Student: The site on this target features a proline set into a helix, with leucines and arginines nearby. What are we starting from?

Tutor: The target is a family 2 glycosyl transferase from Taibaiella chishuiensis, and the partner is a helical minibinder of 63 residues. All structures and binding outcomes here are computed, not measured.

Student: So these are the two chains.

Target: MESVTCIMPTTASRRRFMPSAVLYFLRQDYPGAELLLLDDSPAPMPELWPETAPIQYRYGLGPFSSLGAKRNYACAQATGDIIIHLDDDDWYAPGWISRQVQVLQEQEADICGLNELCFYKPEQQLAWRYKYGYNHKPWVAGATMAYRKKVWERHPFPDKHIGEDNHFIWSAGSKIVAHDYTNGFVSLLHDHNTSPKYTFDPQWGPIPLSQIQDMLGADFLRYA

Starting binder: MSKEEEFLKLLMDIVLNQAGKKSKKVSKAGGKDYKKHAKQYKEILKEYAIVMKLWDEYKKEKQ

This is the structural model for those sequences.
């Protein structure tokens, strides 16, 4: 069984997301996964997890020169064979890690994730499905990325705030697989998102709120 | 499904519901209230870990 390190960057302005983020990790059905929680705030939050939880919390790490630099620090600290991105503000289903590992193994992929995914904006109760698929370049959304640590070792992230994930994905001829577990992930839209989202663009299709409600089940109440 | 399976699923649902309610209070709290709610949330997550261990043992036994 291959070891997994999940990396989760966070900061003081995003601490309201941490109770859910911790729970979504702890309920994952993949045995022996660990979380590397990287807080670039100078002061720690109170720990929200049991002492026995496989969570390594590090704070006071900032400022990094870029998000790419922060990801490289995280990857360098990761001990797993496989690195999985878990963003602090997103929703992940209990089977998310297991499916990511399964795709990497069964399809012999270097990098996997989603190229079709749902977005939800709780403040406005609006939802979309984003579909990539217009180009000859394979792509997966950065928040959904899983990869073998050796892929990162060959081609680290560039020192960039925006576009670092795309540069990483497209460097070096990696085998990239977008899988179909679109119901396992929802990206949350709020005022503290890292990059802008242009929901009026053609790749964004509005969807009924009921689809988000069905996906999240009881978790939907966390965003009410 | 068996009565044991139904019972364990019910326990998981109860603890997850408690975790969901407390997580909202943690997310909205400040100062002293934040520390209080965070401590209570941590205790709920300890209970969840026990239930998940029982569930994993049940599922392993039935294989």
């Amino acid at each position: 069984m291959e070891s997994v390190t999940c990396i989760m960057p966070t900061t003081a302005s995003r601490r309201r997301f941490m109770p859910s983020a911790v729970l979504y990790f702890l309920r994952q059905d993949y045995p022996g996964a660990e979380l590397l929680l990287l807080d670039d705030s100078p002061a720690p939050m109170p720990e929200l997890w049991p002492e026995t939880a496989p969570i390594q919390y590090r704070y006071g790490l900032g400022p990094f020169s870029s998000l790419g630099a922060k990801r490289n620090y995280a990857c360098a600290q990761a001990t797993g064979d496989i690195i999985i991105h878990l963003d602090d503000d997103d929703w992940y289903a209990p089977g998310w890690i297991s499916r990511q590992v399964q795709v990497l193994q069964e399809q012999e992929a270097d990098i996997c994730g989603l190229n079709e995914l749902c977005f939800y904006k709780p403040e406005q109760q609006l939802a979309w499905r984003y579909k990539y698929g217009y180009n000859h370049k394979p792509w997966v959304a950065g928040a959904t990325m899983a990869y073998r640590k050796k892929v990162w070792e060959r081609h680290p992230f560039p020192d960039k705030h925006i576009g670092e994930d795309n540069h990483f994905i497209w460097s070096a001829g990696s085998k990239i697989v977008a899988h179909d577990y679109t119901n396992g992930f929802v990206s949350l839209l709020h005022d503290h998102n890292t990059s802008p989202k242009y929901t009026f663009d053609p790749q964004w299709g509005p969807i009924p709120l009921s689809q988000i409600q069905d996906m999240l089940g009881a978790d939907f109440l966390r965003y009410a | 499904m068996s009565k044991e399976e139904e019972f364990l699923k019910l326990l998981m649902d109860i603890v997850l519901n408690q975790a969901g309610k407390k997580s909202k209070k943690v997310s909205k709290a400040g100062g002293k209230d934040y520390k209080k709610h965070a401590k209570q949330y941590k205790e709920i997550l300890k209970e969840y870990a026990i239930v998940m261990k029982l569930w994993d043992e049940y599922k392993k036994e039935k294989q």

The first step changes Ser27 to Thr in the binder's first helix. The serine lies against the target's Arg16 and hydrogen bonds to its backbone. What happens?

Tutor: The modelled interaction gets weaker, and the binder has no reliable placement. Threonine keeps the hydroxyl, but its extra methyl may crowd a close approach to the target's backbone.

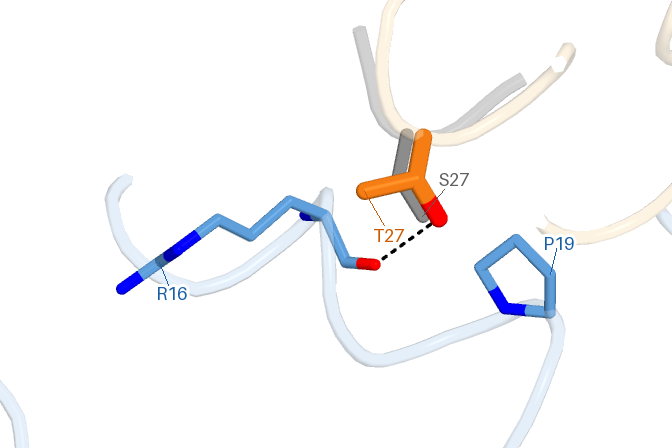
Ser27 to Thr near the target's Arg16 and Pro19, with the old side chain gray, the new one orange and target residues blue. The close-ups each come from a single predicted structure, whose polar contacts are dashed; the text follows the consensus of the predictions, so the two can differ.

Student: What about Tyr34 to His in the second helix? The tyrosine rests on Pro46, in a target loop.

Tutor: That weakens the modelled interaction and leaves the pose uncertain. Aromatic rings stack well on proline, and the smaller, more polar histidine probably covers it less well.

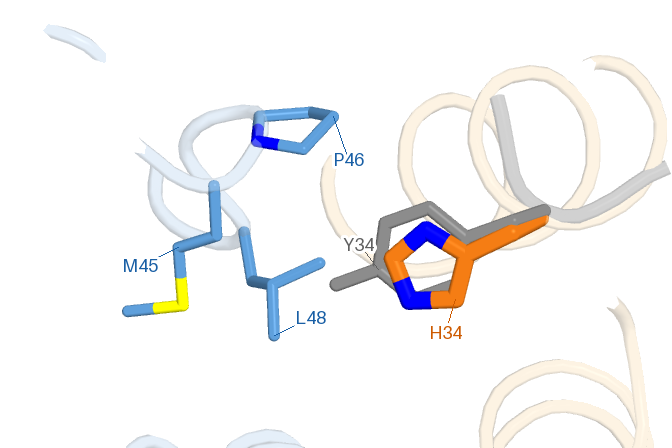
Tyr34 to His, laid onto the earlier pose, with the target's Met45, Pro46 and Leu48.

Student: Suppose we combine Lys24 to Ile with Tyr48 to Asp. The lysine grazes the target's Leu221 and Ala224, while the tyrosine lies on its Leu23 and Arg27.

Tutor: The modelled interaction comes out weaker, with no trustworthy pose. Aspartate could pair with an arginine but offers little surface to a leucine. Either substitution could be responsible, though.

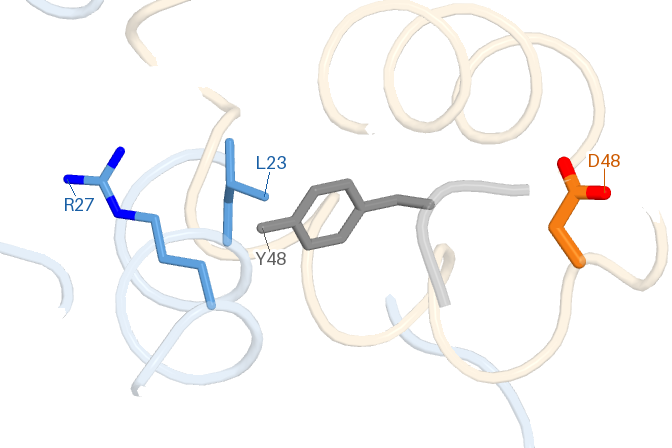
Tyr48 to Asp, laid onto the earlier pose, beside the target's Leu23 and Arg27.

Student: And Lys35 to Glu with Tyr41 to Phe? The lysine only brushes the target's Pro46. The tyrosine sits against its Pro19 and Leu48 and hydrogen bonds to the Pro19 backbone.

Tutor: The modelled interaction gets much stronger, so this becomes the current lead. Phe41 keeps the packing without the hydrogen bond, and Glu35 makes no lasting contact. The binder also settles Ala19 on the target's Leu23, Ser23 on Pro19 and Leu45 on Leu26. A nonpolar ring may seat better here, but this step cannot separate the two substitutions.

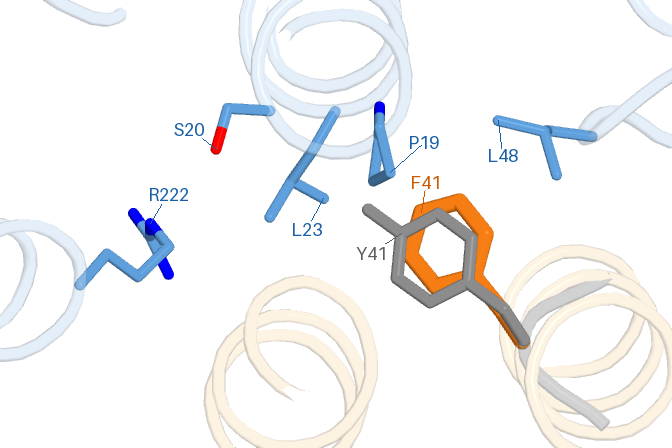
Tyr41 to Phe among the target's Pro19, Leu23 and Leu48.

Student: With both carried forward, what does Ser27 to Arg do? The serine still bonds to the backbone of the target's Arg16.

Tutor: It gives a weaker modelled interaction. The arginine lies along the target's Arg16 and Tyr223 and bonds to the Arg222 backbone, while binder Tyr48 gains contact with Leu26. These gains apparently don't repay the lost serine bond, and positive charge among arginines may cost something too.

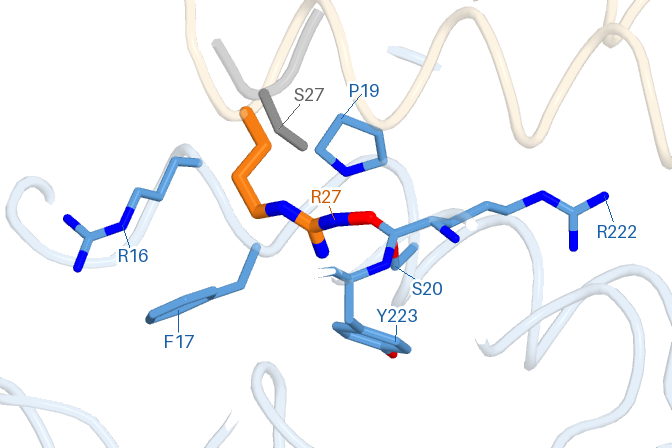
Ser27 to Arg with the target's Arg16, Arg222 and Tyr223.

Student: How does Tyr34 to Lys fare, replacing the ring that lies on the target's Pro46?

Tutor: The modelled interaction weakens sharply, and no dependable pose emerges. Together with histidine, this suggests that the proline favors a broad aromatic face, which a flexible, charged chain lacks.

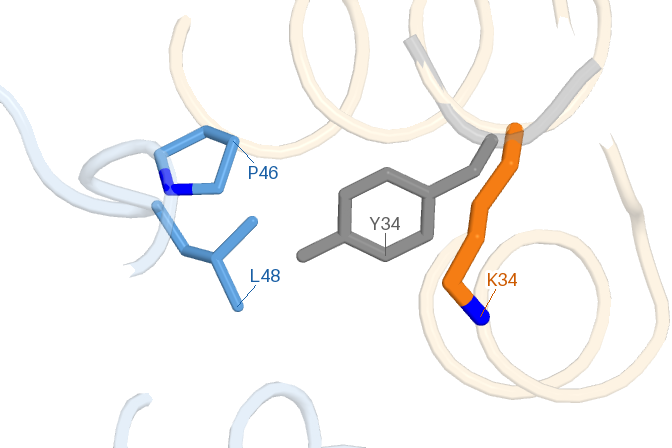
Tyr34 to Lys, laid onto the earlier pose, near the target's Pro46 and Leu48.

Student: Take Leu45 to Ile in the second helix. The leucine touches the target's Leu26 and Pro50.

Tutor: The result is a weaker modelled interaction. Isoleucine touches the same residues, so the contacts don't explain it. Branching close to the backbone may suit the helix or the fit less well.

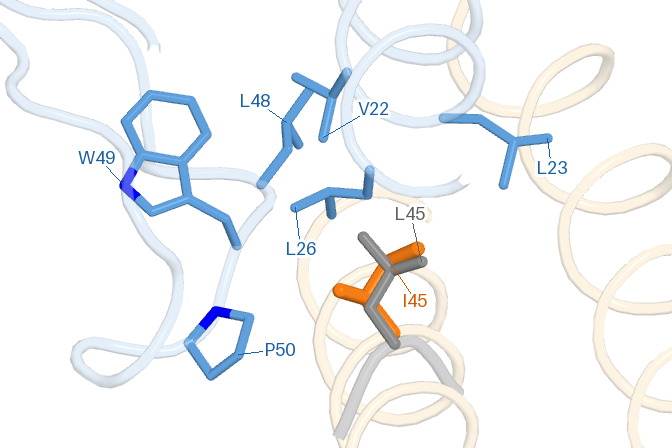
Leu45 to Ile beside the target's Leu26 and Pro50.

Student: What about Val26 to Glu together with Phe41 to Leu? Both binder residues rest on the target's Pro19, and the phenylalanine also meets Leu48.

Tutor: The modelled interaction gets far weaker, and the binder's position becomes uncertain. Putting charge against a proline ring or shrinking the aromatic side chain could each spoil the packing, and we can't apportion the blame.

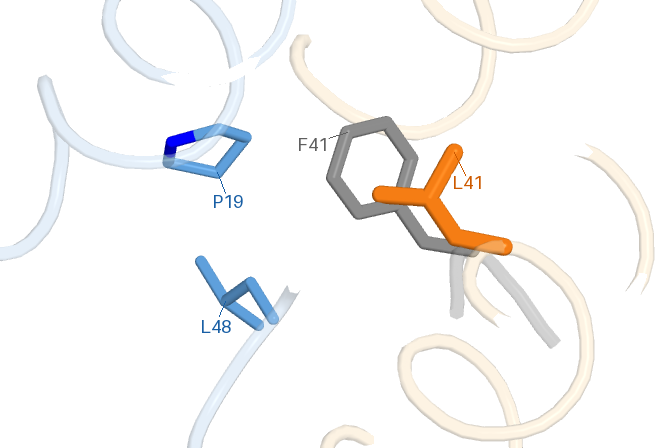
Phe41 to Leu, laid onto the earlier pose, with the target's Pro19 and Leu48.

Student: In the current lead, Leu16 of the first helix only skims the target's Leu23 and Arg27. What follows from Leu16 to Ala?

Tutor: A much weaker modelled interaction, without a convincing pose. Such light contacts hardly account for that. The leucine may also brace the binder's helices against each other.

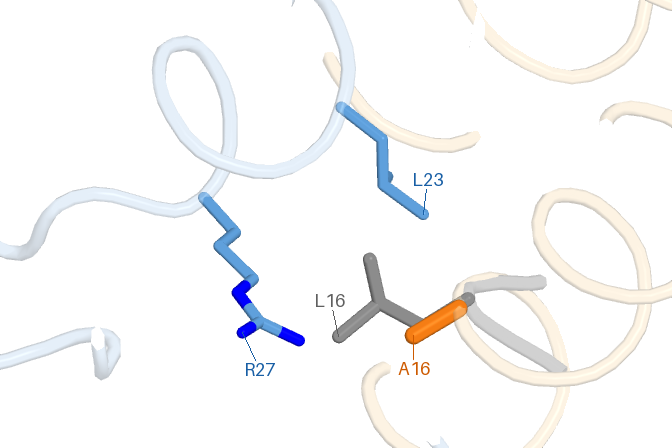
Leu16 to Ala near the target's Leu23 and Arg27.

Student: And Lys42 to Ala? This second-helix lysine lies along the target's Leu48 and Trp49.

Tutor: Here the modelled interaction weakens greatly, and the placement is unreliable. Lysine has a long hydrocarbon stem beneath its charge, which probably covers this loop in a way that alanine cannot.

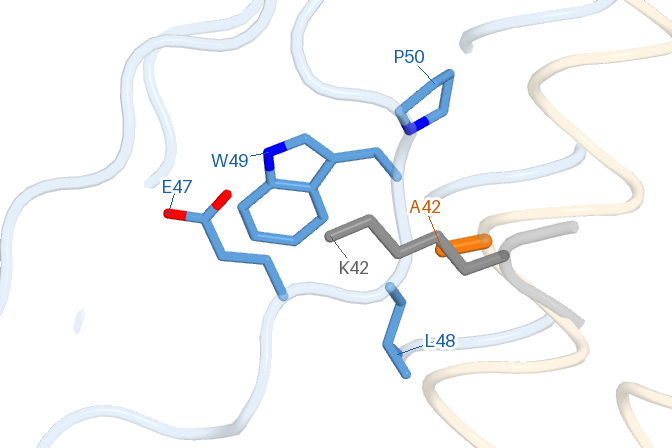
Lys42 to Ala beside the target's Leu48, Trp49 and Pro50.

Student: What does Ser27 to Glu do, putting an acid where the serine meets the target's Arg16?

Tutor: The modelled interaction gets weaker. Glutamate touches the target's Pro19, hydrogen bonds to Ser20 and forms a salt bridge with Arg222, which binder Gly20 and Lys24 now contact as well. But the bond to Arg16 is gone, binder Ala19 leaves Leu23, and Lys24 loses a bond to the Ala224 backbone. The salt bridge seems to come at the price of a shifted first helix.

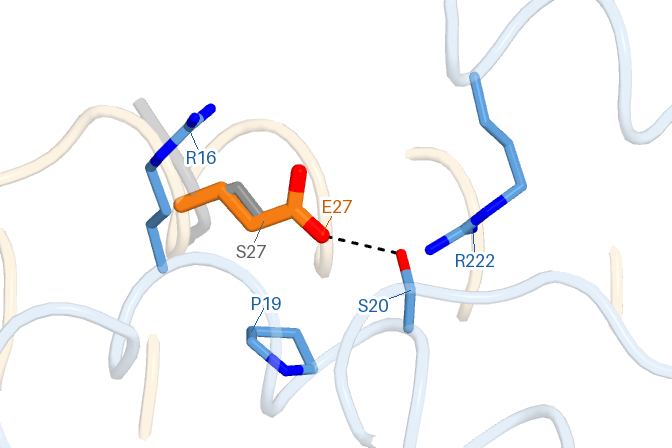
Ser27 to Glu with the target's Arg16, Pro19, Ser20 and Arg222.

Student: And the shorter acid, Ser27 to Asp, at that same contact with the Arg16 backbone?

Tutor: The modelled interaction is far weaker, with no credible pose. A charged aspartate cannot donate a hydrogen bond as serine can. Taken together, the replacements suggest that this spot needs both small size and a hydroxyl.

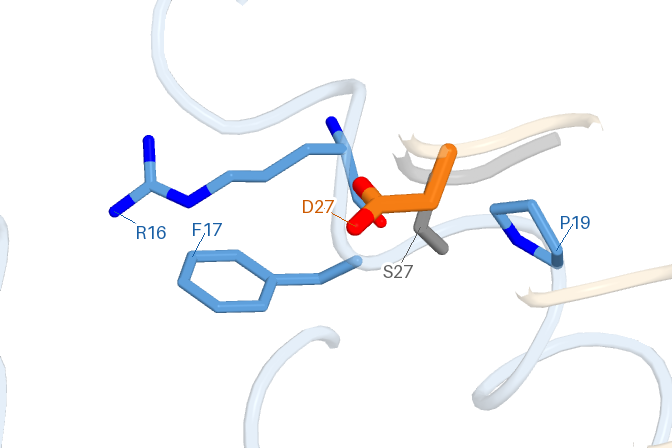
Ser27 to Asp near the target's Arg16, Phe17 and Pro19.

Student: Consider Ser23 to Ala in the first helix. The serine began bonded to the target's Arg222, but in the current lead it rests on Pro19.

Tutor: The modelled interaction strengthens, and this becomes the current lead. Alanine stays on Pro19, while binder Leu16 now packs against the target's Arg27 and Lys24 against Arg222. A methyl probably suits the proline better than a hydroxyl does, and alanine also favors helices.

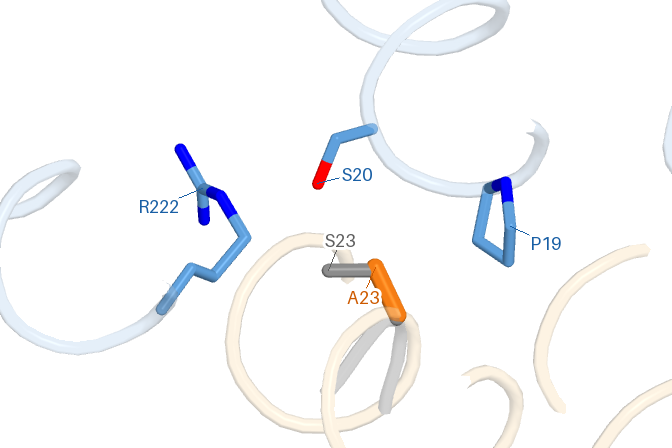
Ser23 to Ala with the target's Pro19, Ser20 and Arg222.

Student: With Ala23 in place, how does Leu45 to Ile fare? The leucine still meets the target's Leu26 and Pro50.

Tutor: This time the modelled interaction gets much weaker. The partners are again unchanged and offer no explanation, but losses in both backgrounds suggest that leucine's shape matters.

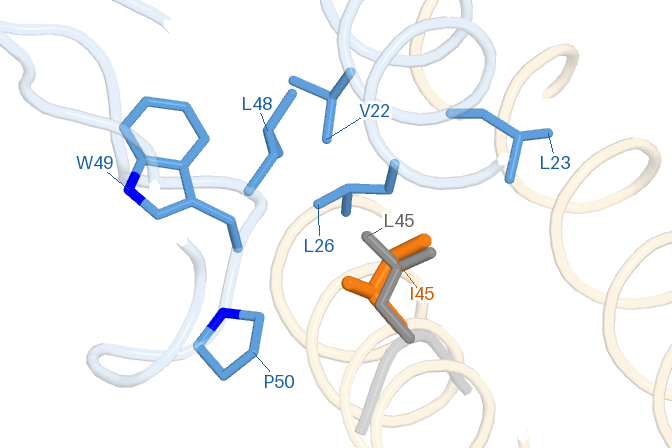
Leu45 to Ile in the Ala23 design, beside the target's Leu26 and Pro50.

Student: What about Phe41 to Tyr, restoring the hydroxyl on the ring that packs against the target's Pro19 and Leu48?

Tutor: That makes the modelled interaction weaker, even though the packing stays and the bond to the Pro19 backbone returns. Burying the hydroxyl may cost more than the bond repays. This step isolates position 41, so it supports a share for phenylalanine in the earlier paired gain.

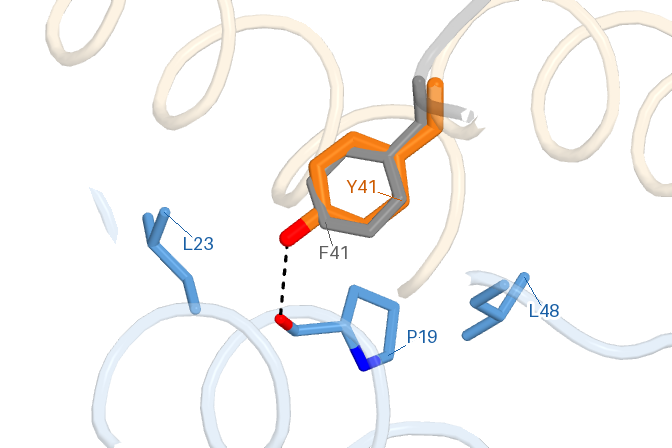
Phe41 to Tyr among the target's Pro19, Leu23 and Leu48.

Student: And Ala23 to Leu, where the alanine sits on the target's Pro19?

Tutor: The modelled interaction falls off steeply, and the pose is in doubt. Since serine and alanine both fit, leucine is probably too bulky for the gap.

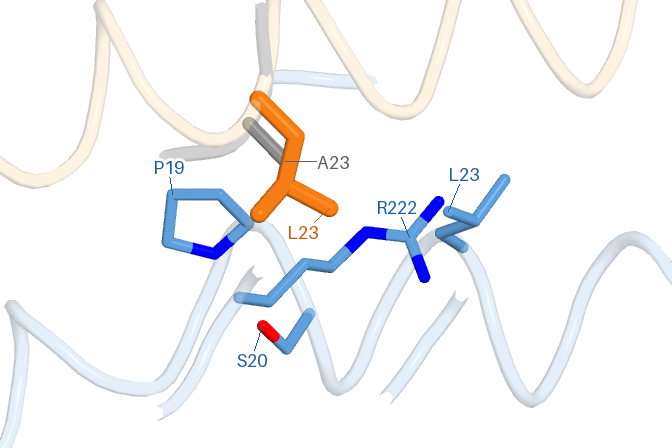
Ala23 to Leu near the target's Pro19, Ser20, Leu23 and Arg222.

Student: What comes of Met52 to Arg? This second-helix methionine has no consistent contact with the target.

Tutor: A stronger modelled interaction, and the substitution is kept. Arginine hydrogen bonds to the backbone of Gln28 in a target loop. Its length and donor groups seem to add an anchor at the edge without disturbing the center.

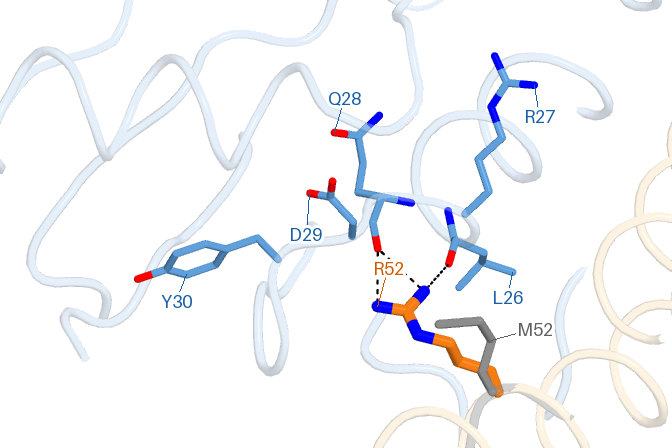
Met52 to Arg beside the target's Arg27, Gln28 and Asp29.

Student: Which design is best overall?

Tutor: That one, which carries Ser23 to Ala, Lys35 to Glu, Tyr41 to Phe and Met52 to Arg. Its predicted interaction is far stronger than the starting design's, and its interface is modelled with confidence.

Final binder: MSKEEEFLKLLMDIVLNQAGKKAKKVSKAGGKDYEKHAKQFKEILKEYAIVRKLWDEYKKEKQ

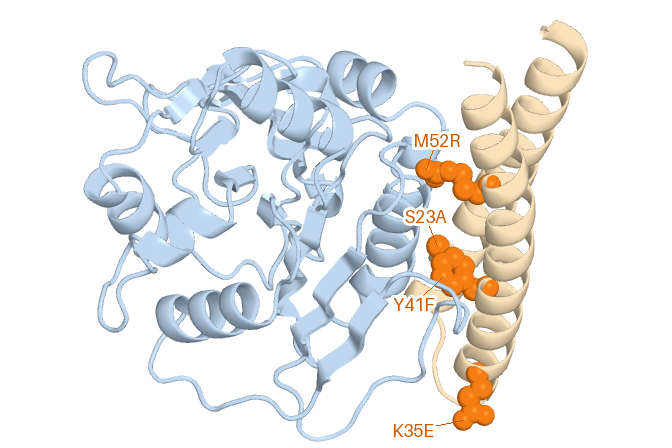
The final complex, with the target pale blue, the binder pale orange and side chains that differ from the start as orange spheres.

Student: So what does this target want from a binder?

Tutor: The predictions favor close, nonpolar packing around the target's Pro19, from a small Ala23, Val26 and an aromatic Phe41. Along the target's loop, they favor Tyr34 on Pro46, the long Lys42 on Leu48 and Trp49, and Leu45 between Pro50 and the helical Leu26. Binder Leu16 and Tyr48 lie against the target's Arg27, and Ala19 covers its Leu23. Hydrogen bonds to the target's backbone complete the interface, from Ser27 to Arg16, Lys24 to Leu221 and Arg52 to Gln28.

They disfavor bulk at binder position 23, bulk or charge at 27, a hydroxyl on the ring at 41, isoleucine at 45, histidine or lysine at 34, and trimming 16 or 42 to alanine. An added hydrogen bond or salt bridge appears to help only when the surrounding fit survives.